The target is a bacterial universal stress protein.

Target sequence: MGWKGYTDTRERIFGEVADQVIRHAPCDLLLLKIAEEKQFRRCLFPTAGGPHAQLAAEFLNVLGKAFEMEVTASYVVPPGASEDQRSEAERWIEKTLVHFDVTLPLETQLIEAESVAGGLALASRDCDLVVIGAAKEPLFRKMLLGEIPEKVARHSPASVLVVKRYEGTVKSLFKRLMG

Starting binder sequence: MLIADKDGNYIALIVESNGRSIAIPFNKGDPEERKKNFELAKEKVEKVDLSERVKRLLRVLVEEMYEEAKKQ

Modelled complex:
Amino acid sequence: MGWKGYTDTRERIFGEVADQVIRHAPCDLLLLKIAEEKQFRRCLFPTAGGPHAQLAAEFLNVLGKAFEMEVTASYVVPPGASEDQRSEAERWIEKTLVHFDVTLPLETQLIEAESVAGGLALASRDCDLVVIGAAKEPLFRKMLLGEIPEKVARHSPASVLVVKRYEGTVKSLFKRLMG
Amino acid sequence: MLIADKDGNYIALIVESNGRSIAIPFNKGDPEERKKNFELAKEKVEKVDLSERVKRLLRVLVEEMYEEAKKQ
């Protein structure tokens, strides 16, 4: 019996075969959910740092040039976030922007929302594409890409590109997943 | 396709559109095999039943996937 966790195929983002690839592929993965008839002009790029986000930025650099995209780099803060919380969020955005090509039209945005995934999905209503890295999640959870990327892909009206960097230490991670 | 499990190839790009899933295969291999897989991936993109706008996106992704694979 294959993958466990979803009982209704309409709740799956990419189907059962894709889940097997995500779980076991020893390579970088691009998972693209297409919203029909969207242009690729306005992109939301949630910024969280880390190797997945860095790889996502590399792909976005080439996509942004090819489609002349307007990119909004964003970070979600809770409602009523303090100035310290806002400054920290801005620093995270700046860290991610190091990986961006300076020639791309770029804006930054702090999104106030109680739910990170909900805030991103709502913000994406004004966008054609969301480019987001897979999350660093505790191993052996119900979500293979991380809660935030999976919920955004499920609920966003935009196209969503999830980028997952291959870690290269399959044996160590495999032990923990099989545990 | 995925395919990849039959041939031992690894899948680099999975595209879901309107309830359909399309996998565009890409193998990691020595430089010559990577080049062959890149050409096959480009052929796959041209044959998918998706709009020209989406195909253009896929072409850009496949080209960058090849560049990233060379770093590994």

All structures and binding outcomes here are predictions from modeled complexes, not measurements.

## Variant 1

L57Q+L61F+Q72V is expected to be a weaker binder than the starting design. Binder Leu57 sits among target Leu32, Phe40, Leu63 and Phe67; glutamine keeps only Phe40 and hydrogen-bonds to the Lys38 backbone. Phe61, on the same helix, reaches additional target leucines, position 72 makes no lasting contact, and the binder moves. Putting a polar group in a hydrophobic patch is the likeliest cost.

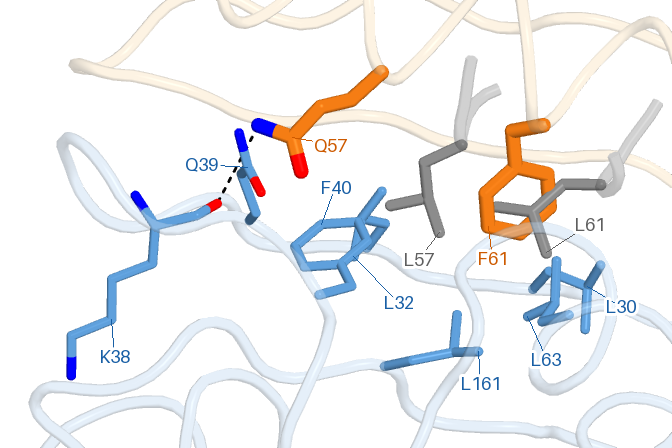
L57Q+L61F near target Leu32, Phe40 and Leu63, with old side chains gray, new ones orange and target residues blue. Only one of the repeated predictions is pictured each time, with dashes for its possible hydrogen bonds; the text goes by what most predictions agree on, which may be fewer bonds.

## Variant 2

Y10F+K28Y+E64L scores below the starting design. Binder Phe10 keeps target Cys27 and adds a backbone hydrogen bond to Asp28, while position 28 stays off the interface. Leu64 adds target Leu63 to its neighbors Phe59 and Val62, but binder Leu57 and Val60 lose contacts along that target helix, which may outweigh the gains.

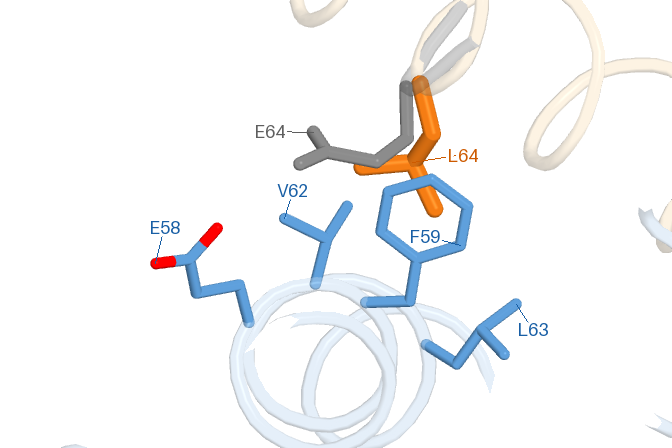
E64L beside target Phe59, Val62 and Leu63.

## Variant 3

D7T is predicted to stabilize the complex and becomes the working design. Asp7, in a binder loop, has no persistent partner, and threonine only grazes target Pro26. So little contact does not explain the gain; the loop's shape or its lost charge may matter.

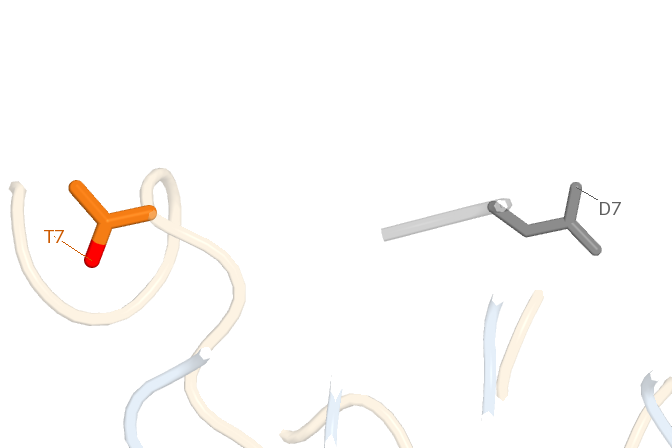
D7T, with the old binder laid onto the new pose and no target residue close enough to draw.

## Variant 4

N37G+K44Y+L61E is far less likely to bind than the working design, by the model. Binder Asn37, Lys44 and Leu61 previously touch target Phe14, Ile13 and the Phe59/Leu63 pair, respectively; now the binder cannot be placed reliably. A carboxylate against hydrophobic residues is a plausible cause, though glycine could also loosen the binder's first helix.

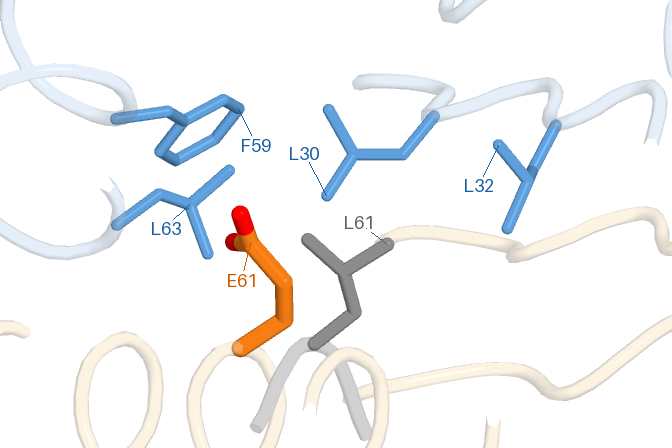
L61E with target Leu30, Leu32, Phe59 and Leu63.

## Variant 5

A12V scores level with the working design and is not kept. On the binder's first strand, valine preserves alanine's backbone hydrogen bonds to target Asp28 and Leu30. It gains Cys27 as binder Tyr10 loses it, apparently an even trade.

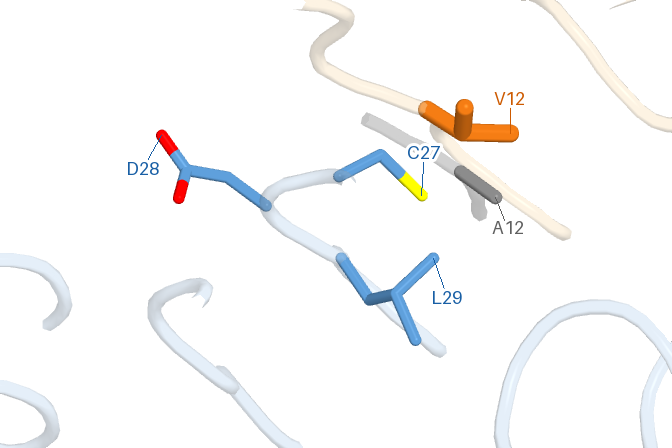
A12V beside target Cys27, Asp28 and Leu29.

## Variant 6

G8P+S21I+E68I is expected neither to help nor to hurt. Binder Pro8, like glycine, only brushes the target near Pro26. Ile21, on the second strand, exchanges a hydrogen bond to target Arg10 for contact with Phe14. Ile68 trades target Leu55 for Phe59 and removes a negative charge near Glu58, but binder Glu64 now approaches that glutamate, perhaps canceling the relief.

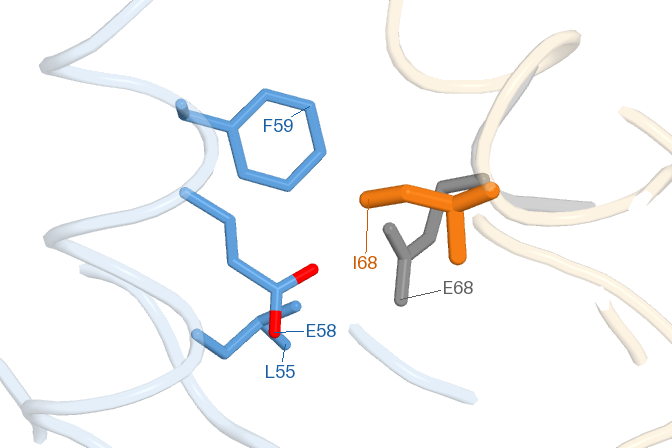
E68I near target Leu55, Glu58 and Phe59, with the old binder laid onto the new pose.

## Variant 7

With R53K, predicted binding is essentially unchanged. Arg53, on the binder's second helix, hydrogen-bonds to the target Glu36 backbone and lies against Gln39 and Phe40. Lysine keeps only Gln39, although a new hydrogen bond from binder Ser51 to target Glu37 may compensate.

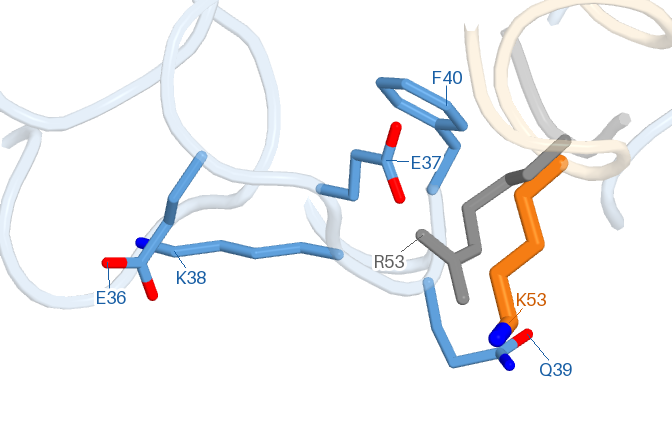
R53K beside the target loop from Glu36 to Phe40.

## Variant 8

I11S+I14M+L57S is expected to be a much weaker binder. Met14 keeps the strand's backbone bonds and adds target Ala18 and Val21 to its Leu31 contact. However, binder Ser11 gives up target Leu30 and Phe59, Ser57 retains only Phe67 of its hydrophobic neighbors, and the binder repositions. The small polar serines probably leave this surface poorly covered, though their separate effects are unknown.

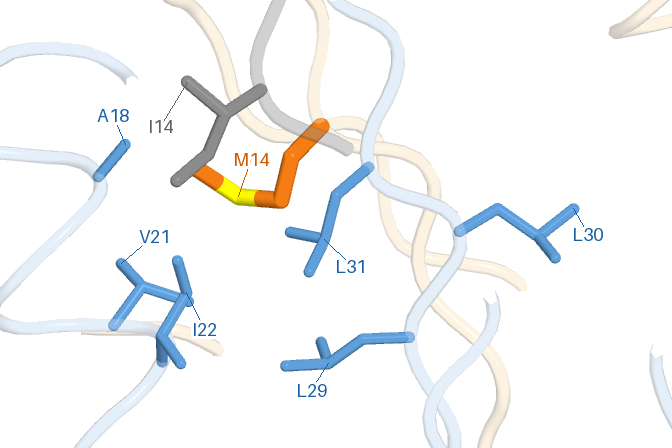
I14M among target Ala18, Val21 and Leu31.

## Variant 9

I3E+G8P+A12V scores above the working design and replaces it. Binder position 3 has no stable contact before or after, Pro8 still skims target Pro26, and Val12 again takes over Cys27 from Tyr10. The contacts do not account for the gain. Proline may stiffen the loop and valine suits a strand, but A12V alone was neutral, and no single substitution can be credited.

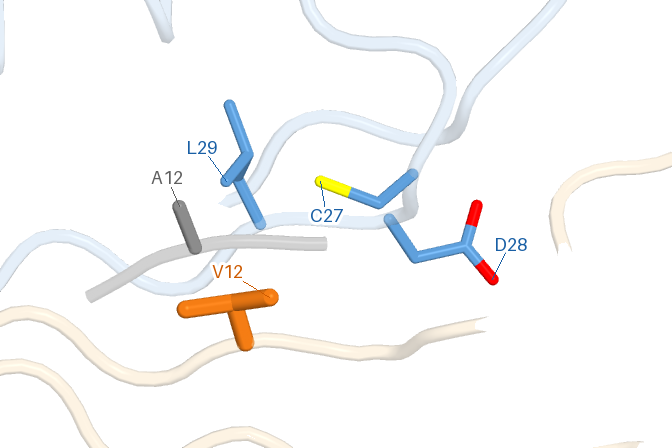
A12V next to target Cys27, Asp28 and Leu29.

## Variant 10

L61Y leaves the predicted stability about the same, so leucine stays. Tyrosine keeps target Phe59 and swaps Leu63 for Leu30. The binder adjusts its position, with Ile11 losing target Phe59 and Val15 gaining Ile34. An aromatic ring seems to fit here without any net advantage.

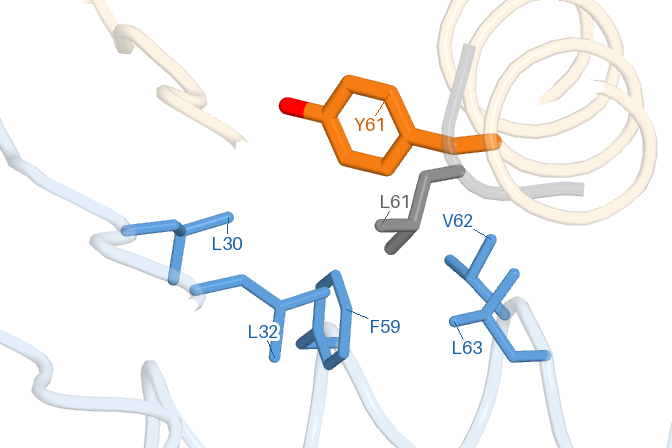
L61Y among target Leu30, Phe59 and Leu63.

## Variant 11

I14V+R56I+E68I scores on a par with the working design. The shorter Val14 loses target Val21, which binder Val12 picks up. Ile56 keeps target Phe67 but cannot make arginine's hydrogen bond to the Ala66 backbone. Ile68 holds Phe59 and drops Leu55; once more binder Glu64 nears target Glu58, and binder Lys71 loses its salt bridge to that residue.

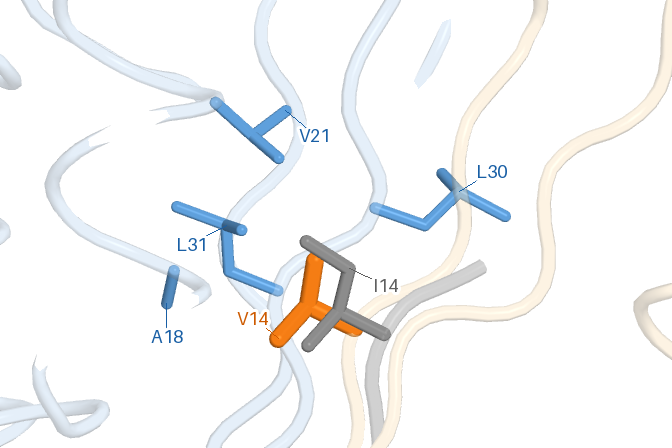
I14V facing target Ala18, Val21 and Leu31.

## Variant 12

L13F+V15W+L50K is predicted to destabilize the complex. Binder Leu13 and Val15 rest on target Leu30 and Leu32. Their replacements turn elsewhere, Phe13 toward Ala18, Val21 and Leu31, and Trp15 toward Phe14, Lys33 and Ala153. Phe13 also assumes the backbone bonds that belonged to Ile14, suggesting that the bulky rings push the strand out of register. Lys50 turns a loop contact with target Glu36 into a salt bridge, apparently too little to compensate.

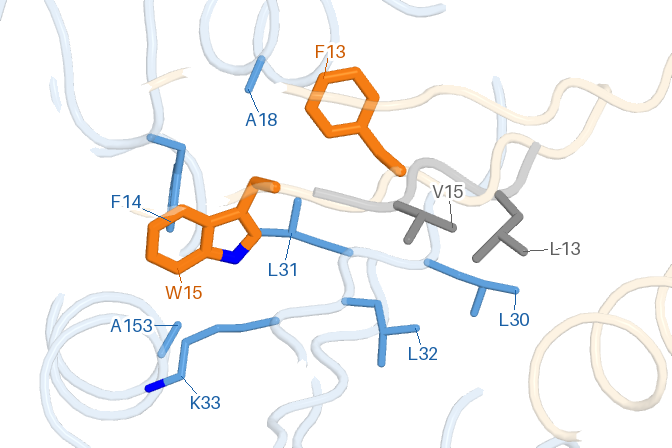
L13F+V15W near target Phe14, Ala18 and Leu30 to Lys33, with the old binder laid onto the new pose.

## Variant 13

E16A+R53A+R56H is about as likely to bind as the working design, by the model. Binder Ala16 retains target Phe14 and the backbone bonds to Leu32 and Ile34. Ala53 and His56 lose the arginines' hydrogen bonds but still touch target Phe40 and Phe67, respectively. Those bonds appear dispensable, perhaps because binder Ser51 forms new ones with target Glu37.

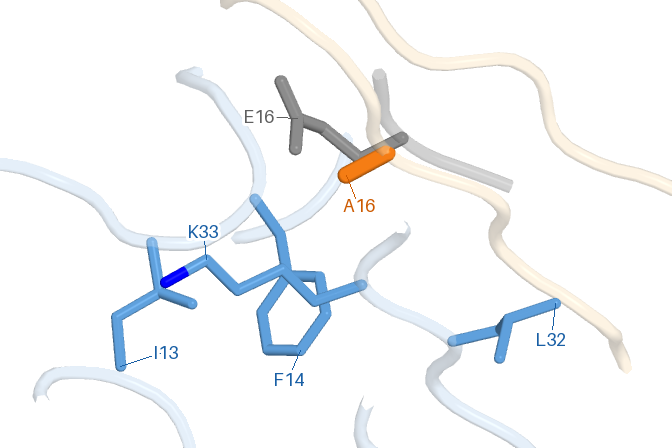
E16A beside target Phe14, Leu32 and Lys33.

## Variant 14

L2P+I11V+R53K makes no appreciable difference to predicted binding. Binder position 2 remains off the interface. Val11 keeps target Asp28 but loses Leu30 and Phe59, so isoleucine's full reach seems unnecessary. Lys53 holds on to the Lys38 backbone, Gln39 and Phe40, losing the bond to Glu36.

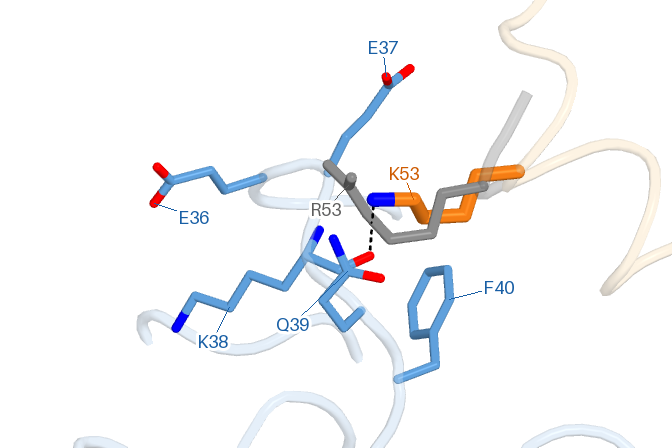
R53K against target Lys38, Gln39 and Phe40.

## Variant 15

P8G+L13F+E16V is expected to hurt binding. Binder Gly8 gains a backbone hydrogen bond to target Pro26, and Phe13 extends from Leu30 to Leu32. Val16 keeps its backbone bonds but loses target Phe14, while binder Ile11 loses Phe59. Crowding by Phe13 or a looser loop could be responsible, but the contacts do not settle it.

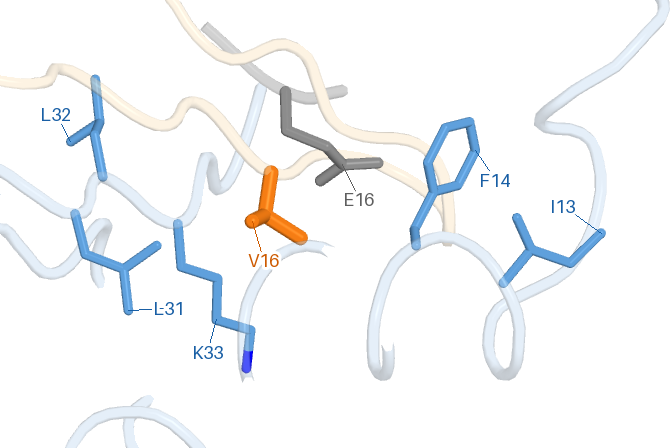
E16V near target Phe14, Leu32 and Lys33.

## What the target wants

The best design comes from variant 9 and carries I3E+D7T+G8P+A12V. It scores far above the start, with a confidently modeled interface.

Final sequence: MLEADKTPNYIVLIVESNGRSIAIPFNKGDPEERKKNFELAKEKVEKVDLSERVKRLLRVLVEEMYEEAKKQ

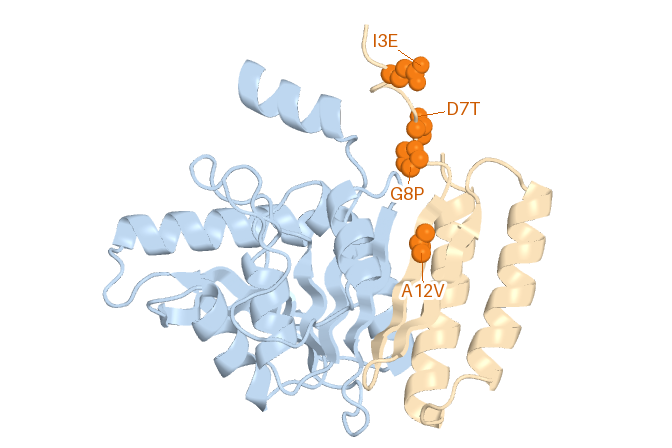
The final complex, with the target pale blue, the binder pale orange and side chains that differ from the start as orange spheres.

The predictions favor a binder strand that pairs with the target strand, with binder positions 10, 12, 14 and 16 hydrogen-bonding to the backbones of target Asp28, Leu30, Leu32 and Ile34. Medium-sized aliphatic side chains suit binder positions 11 to 15, covering target Leu30 and Leu32 on one face and Ala18, Val21 and Leu31 on the other.

They also favor a hydrophobic face on the binder's second helix: Val54, Leu57, Val60, Leu61 and Met65 against target Ile34, Phe40, Phe59, Leu63 and Phe67. Binder positions 53, 56 and 68 are more permissive, and 61 accepts tyrosine. The modeled gains come from near the binder's N-terminus, with little change in contacts.

The things to avoid are polar residues at binder position 57, a negative charge at 61 and phenylalanine at 13, although each was tried only alongside other substitutions.